The target was a protein from Chloroflexota containing the domain of the 30 kDa subunit of NADH:ubiquinone oxidoreductase, the enzyme also known as respiratory complex I.

Target sequence: MAEQEENQEPASPPAESSETPAAAAHAEPNPPADPLEALTPAGRELLDDFLDVLKEFDPQAGALDDIPQVSIDKKHTLDACRLMKDDPRVGAQMLLCLSCVDYTEYFQMVYVLQSLRPERTLVLRTDIPYSDATIPSVTSVWRAADWYEREAHDLFGVSFDGHPDLSPLLLYEGFEGYPGRKEFPFNEYQEF

Starting minibinder, 64 residues: MSDDLASLIREYFRLRRLLQFYLEVSDPGDPVIQEIIIYLKIILHELAREIREASEEEYRRRHQ

The target site comprised a strand surface around Leu96 and Ser99, a helical patch bearing Trp147, Glu151 and Leu155, and loops extending from Leu169 to Asn187. The binder lay across it as two helices. All structures were computed, and each effect reflects how a structure prediction model rated the interface, not a measurement. Every design was built on and compared with the best so far, termed the baseline, which was initially the starting sequence.

Y59I sharply decreased predicted affinity. Tyr59, in the binder's second helix, had rested against target Tyr172, and the variant could not be placed reliably. A shorter, branched side chain probably could not replace the broad contact between aromatic residues.

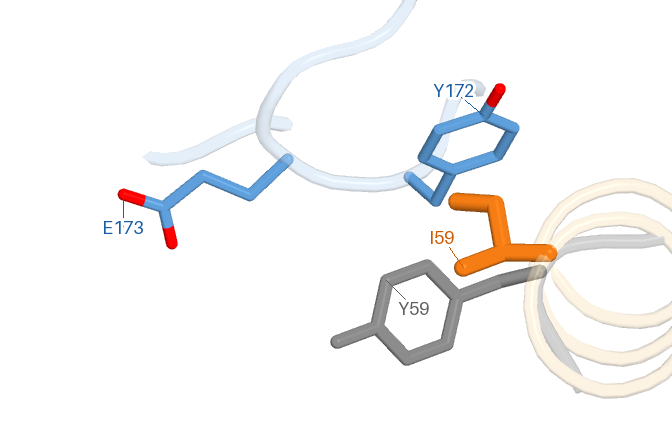
Y59I overlaid on the baseline pose, with the old side chain in gray, the new one in orange and target Tyr172 and Glu173 in blue. Only one of the repeated predictions is pictured each time, with dashes for its possible hydrogen bonds; only those that persist from model to model count as bonds in the text.

F13L+E24D+A48L also underperformed badly in silico. In the baseline, binder Phe13 nestled against target Leu155, Phe156, Pro179 and Gly180, Glu24 formed a salt bridge with target Arg125, and Ala48 met target Trp147. No dependable pose emerged, and the lost ring, shortened acid or added bulk could each have been responsible.

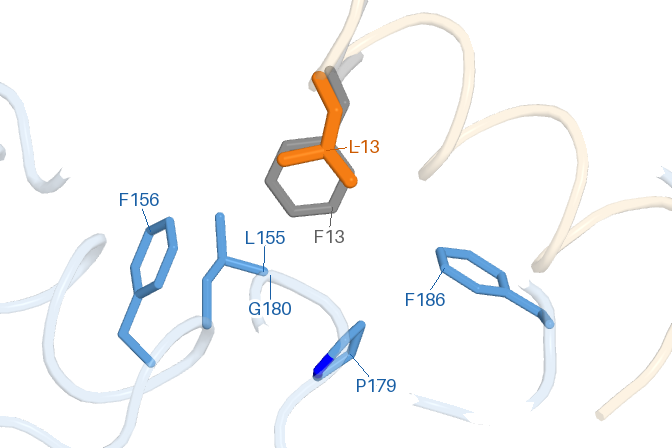
F13L beside target Leu155, Phe156, Pro179, Gly180 and Phe186.

A48L alone was predicted to destabilize the complex severely, leaving its geometry uncertain. The methyl group of binder Ala48 had fitted against target Trp147, where leucine was probably too large. This substitution could account for the preceding loss, although that did not show the other two to be harmless.

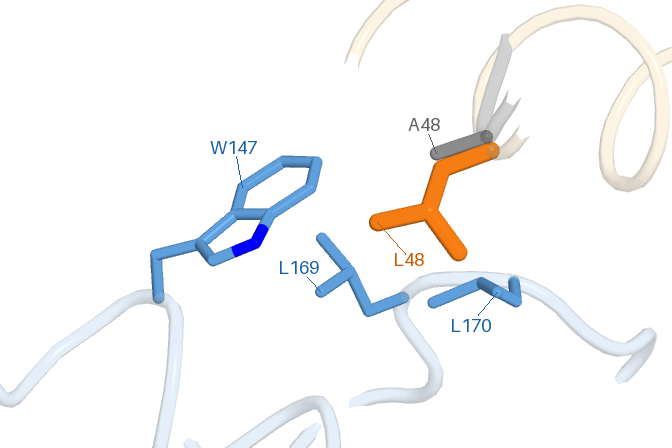
A48L overlaid on the baseline pose near target Trp147, Leu169 and Leu170.

Predicted affinity fell steeply with R16F+S55T+R62G, and no clear binding mode remained. Binder Arg16 had formed a salt bridge with target Glu151 and hydrogen bonds to Ser99 and the Leu98 backbone, none of which a phenyl ring can supply. Binder Ser55 and Arg62 had both hydrogen-bonded to target Tyr172, however, so the loss could not be assigned to position 16 alone.

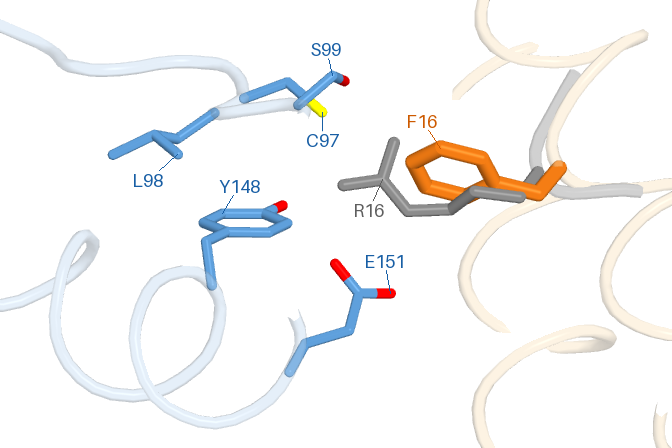
R16F overlaid on the baseline pose near target Leu98, Ser99, Tyr148 and Glu151.

I51Y strongly underperformed in silico. Binder Ile51 had made an aliphatic contact with target Leu170. The variant's placement was unreliable, but a larger ring with a polar hydroxyl plausibly crowded this hydrophobic loop.

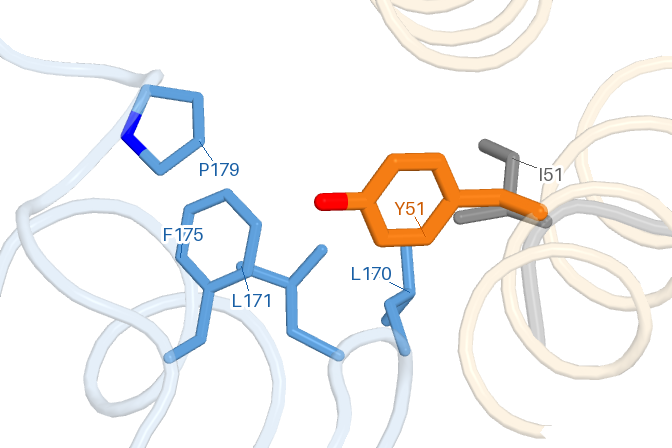
I51Y overlaid on the baseline pose near target Leu170, Leu171, Phe175 and Pro179.

L5R+A6L+V25L caused a large decrease in predicted affinity. The original binder residues had only grazed target Phe175, Phe186 and Asp65, respectively. These marginal contacts did not explain the result, and the variant gave no trustworthy structure to inspect.

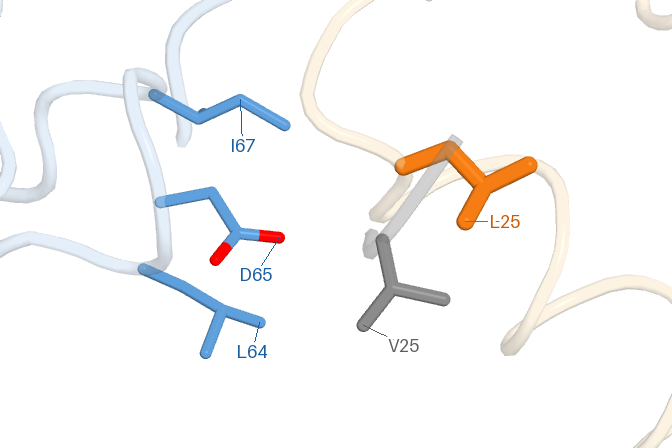
V25L overlaid on the baseline pose near target Leu64, Asp65 and Ile67.

E24S+R52P+R62Q was predicted to destabilize the complex, and its pose was unresolved. Serine could not reproduce the salt bridge from binder Glu24 to target Arg125, and the replaced arginines had hydrogen-bonded to the target's Pro168 backbone and Tyr172. Proline may also have distorted the second helix, but these effects were not separated.

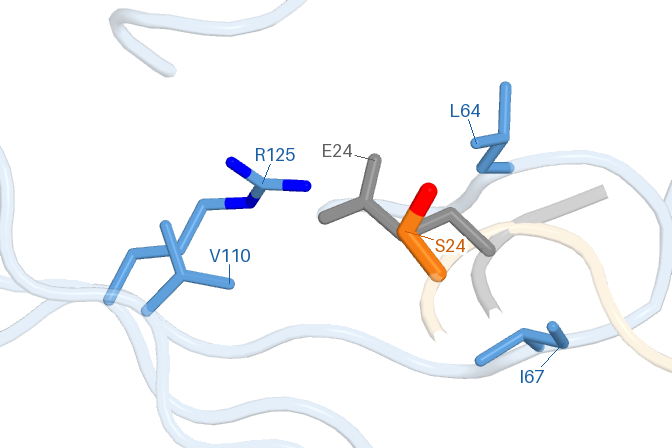
E24S overlaid on the baseline pose near target Leu64, Ile67, Val110 and Arg125.

I9L greatly increased predicted affinity and became the new baseline. Like isoleucine, binder Leu9 lay against target Pro179 and Phe186. One helical turn away, binder Phe13 gained contact with target Phe186 and lost Phe156, while binder Met1 lost target Phe175. Moving the side chain's branch point outward may have let the first helix settle better against the loop, although the modest contact changes did not fully explain the gain.

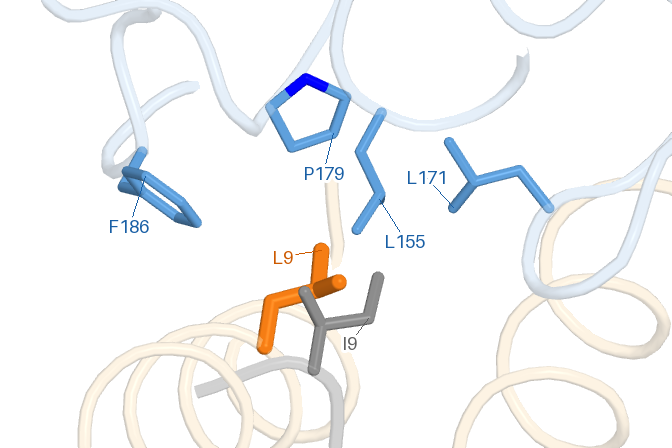
I9L among target Leu155, Leu171, Pro179 and Phe186.

Added to this baseline, H45M left predicted affinity essentially unchanged and was not retained. Binder His45 had leaned on target Trp147, whereas methionine found no lasting partner, suggesting that the histidine contact was dispensable.

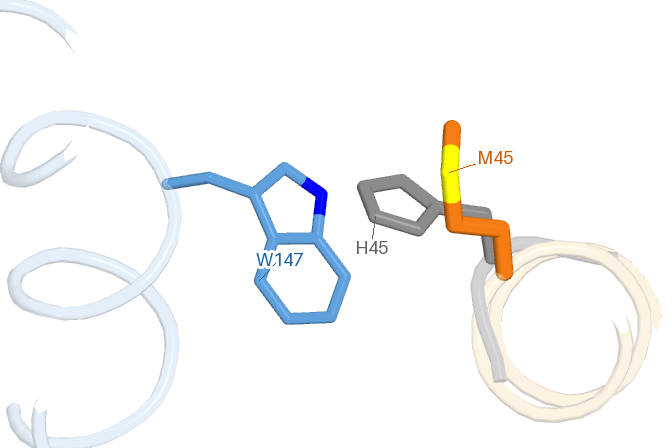
H45M near target Trp147.

A6S performed on a par with the baseline in silico and was set aside. Alanine and serine both merely brushed target Phe186, so a small hydroxyl at this edge of the interface apparently mattered little.

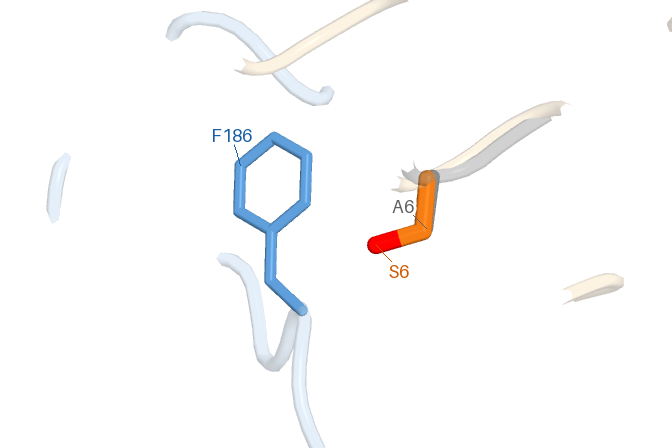
A6S near target Phe186.

D3R+R16K+A48G was predicted to destabilize the complex greatly. Binder Lys16 kept the salt bridge to target Glu151 but lost arginine's hydrogen bonds to Leu98 and Ser99 and its packing against Tyr148 and Glu151. Binder Gly48 and His45 no longer rested on target Trp147, and position 3 stayed unengaged. New contacts from binder Leu9 to target Leu171 and from binder Glu58 to target Tyr172 did not compensate. Charge alone may be insufficient at position 16, although glycine could also have weakened the second helix.

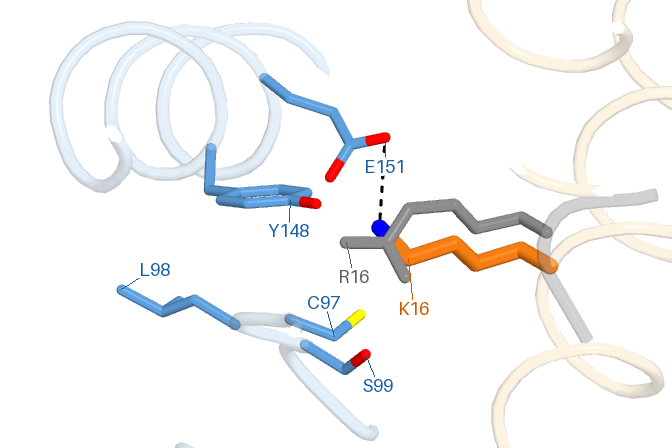
R16K beside target Leu98, Ser99, Tyr148 and Glu151.

With F13I, predicted affinity decreased. Binder Phe13 had spanned target Leu155, Pro179, Gly180 and Phe186, of which isoleucine reached only Pro179. Despite contacts gained elsewhere, the broad ring appeared better suited to bridging the target's helix and loop.

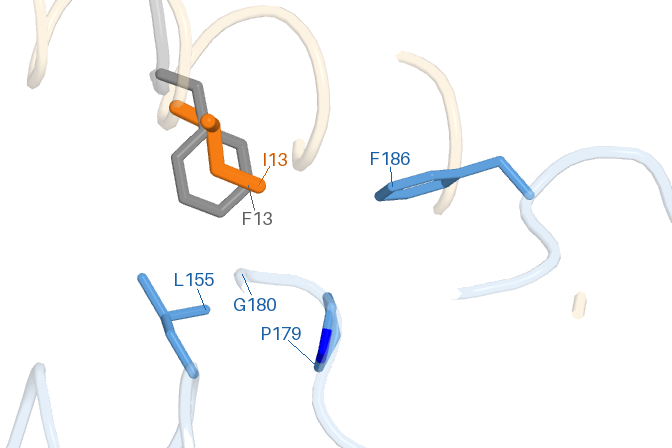
F13I among target Leu155, Pro179, Gly180 and Phe186.

D3E underperformed the baseline in silico. Binder Asp3 had no persistent target contact, and the longer glutamate, with the same charge, only skimmed target Asn187. The contacts offered no explanation for the decline.

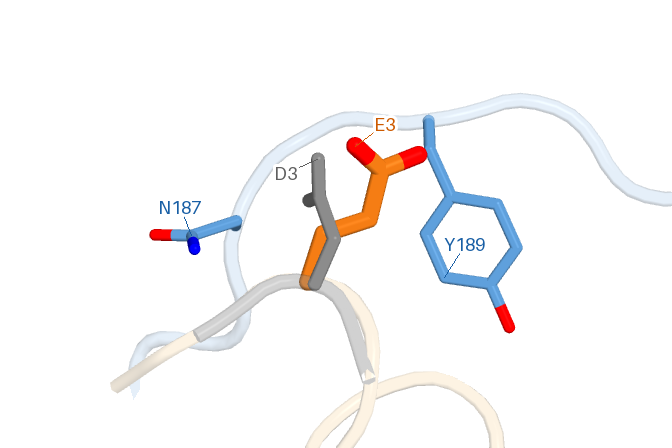
D3E near target Asn187 and Tyr189.

L23A+D27Q+H45M was predicted to stabilize the complex, and all three substitutions joined I9L in the baseline. Binder Ala23 kept leucine's contacts with target Leu96 and Cys97 and added Val112. In the binder loop, where Asp27 had lacked a regular partner, Gln27 hydrogen-bonded to the backbones of target Asp66 and Thr121. Binder Leu19 now reached target Cys97, binder Ser26 bonded to target Gln114, and binder Gln20 exchanged its hydrogen bond to target Ser99 for packing.

A smaller residue may have allowed a closer approach to the strands, while an amide can donate hydrogen bonds that a carboxylate cannot. Met45 remained unengaged and had been neutral alone, so the gain probably arose from one or both of the other substitutions.

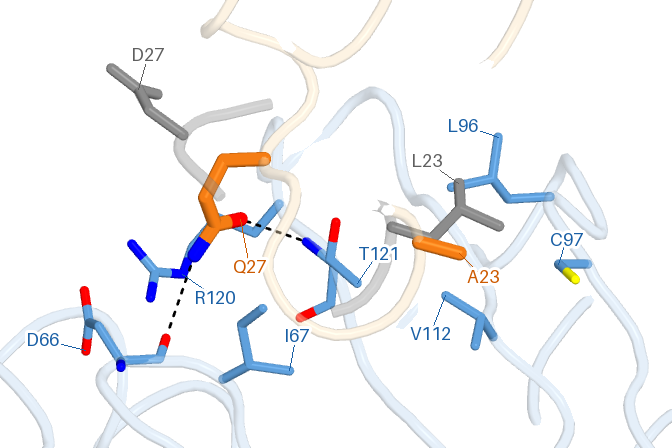
L23A+D27Q with target Asp66, Leu96, Cys97, Val112 and Thr121.

L5I+Y12V+E58D lowered predicted affinity drastically and yielded no credible pose. Binder Tyr12 had contacted target Trp147, Leu155 and Leu170 while hydrogen-bonding to Glu151, whereas binder Leu5 and Glu58 were peripheral. Valine has neither the reach nor the hydroxyl of tyrosine, making Y12V the likeliest cause, though it was not tested alone.

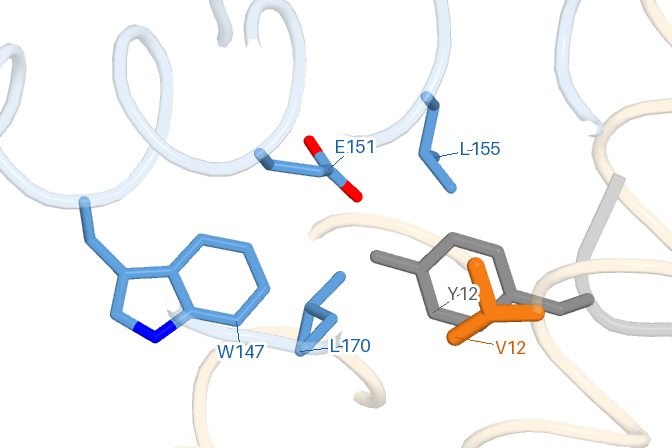
Y12V among target Trp147, Glu151, Leu155 and Leu170.

S26L+P28T+Y59E underperformed in silico. Binder Leu26 kept a backbone hydrogen bond to target Thr121 but lost serine's bond to Gln114. Where binder Pro28 had touched target Gln114, Glu119 and Arg120, threonine retained only Arg120, and binder Gln27 lost its bond to target Thr121. Binder Glu59 still met target Tyr172. The pattern suggested a loosened binder loop, without excluding a cost from removing the Tyr59 ring.

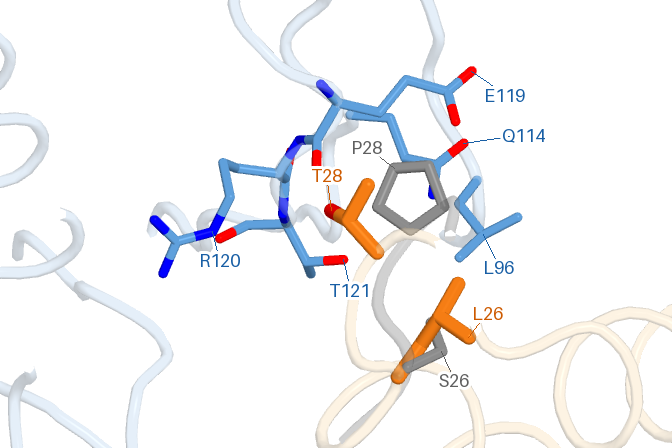
S26L+P28T near target Gln114, Glu119, Arg120 and Thr121, with the baseline binder overlaid on the new pose.

A48V made no appreciable difference to predicted affinity and was not adopted. In this baseline binder Ala48 contacted target Leu170, and valine added Trp147. Given the earlier leucine result, the position seemed to tolerate only modest enlargement, although the two were tested on different baselines.

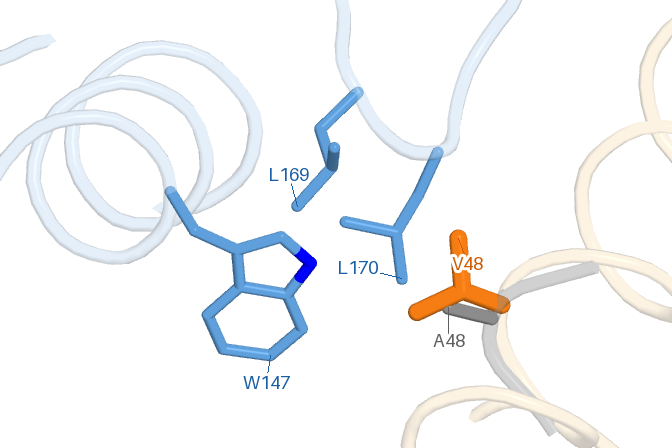
A48V beside target Trp147, Leu169 and Leu170.

M1F was predicted neither to stabilize nor to destabilize the complex, and methionine was kept. Binder Met1 had touched target Phe184, while phenylalanine also reached Phe175, Phe186 and Tyr189. Extra packing at a possibly mobile chain end apparently contributed little.

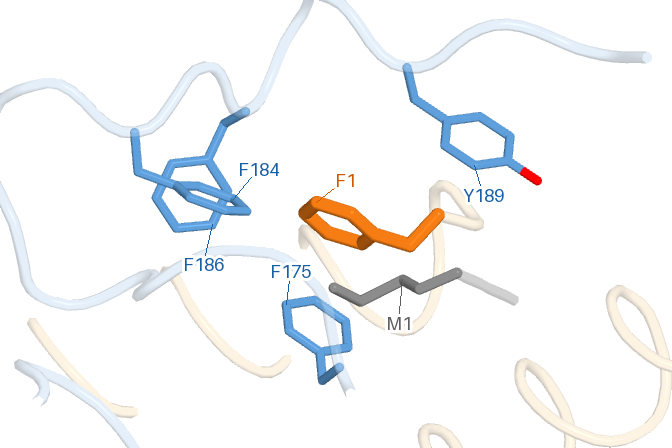
M1F among target Phe175, Phe184, Phe186 and Tyr189.

The best design overall was therefore I9L+L23A+D27Q+H45M, which far outperformed the starting binder in silico and had a confidently modelled interface.

Final sequence: MSDDLASLLREYFRLRRLLQFYAEVSQPGDPVIQEIIIYLKIILMELAREIREASEEEYRRRHQ

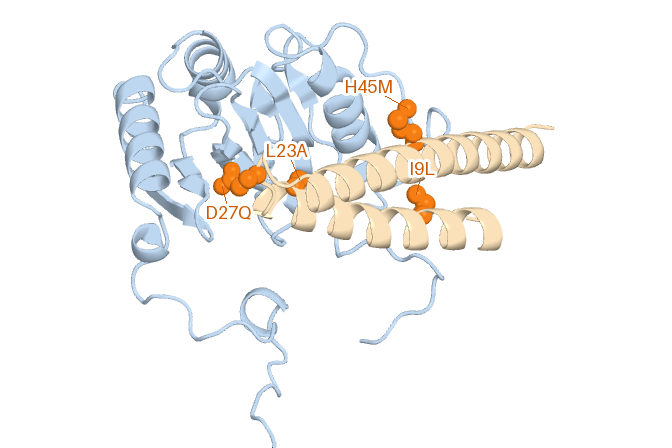
The final complex, with the target in pale blue, the binder in pale orange and the substituted side chains as orange spheres.

Taken together, the predictions favored a first helix with leucine at position 9 and phenylalanine at 13 against target Pro179 and Phe186. Designs with several substitutions suggested, less directly, that binder Tyr12 and Arg16 should be kept for their combined packing and hydrogen bonding around target Glu151, and binder Glu24 for its pairing with target Arg125. Along the target strands, the preferred binder combined a small residue at 23 with a loop of Ser26, Gln27 and Pro28.

On the second helix, the predictions favored alanine or valine at 48 and isoleucine at 51 beside target Leu170, and tyrosine at 59 against target Tyr172. They disfavored greater bulk at 48 or 51 and isoleucine in place of the rings at 13 and 59, while designs introducing proline or glycine into this helix also fared poorly. Matching side-chain shape to the site appeared to matter more than adding contacts at its rim.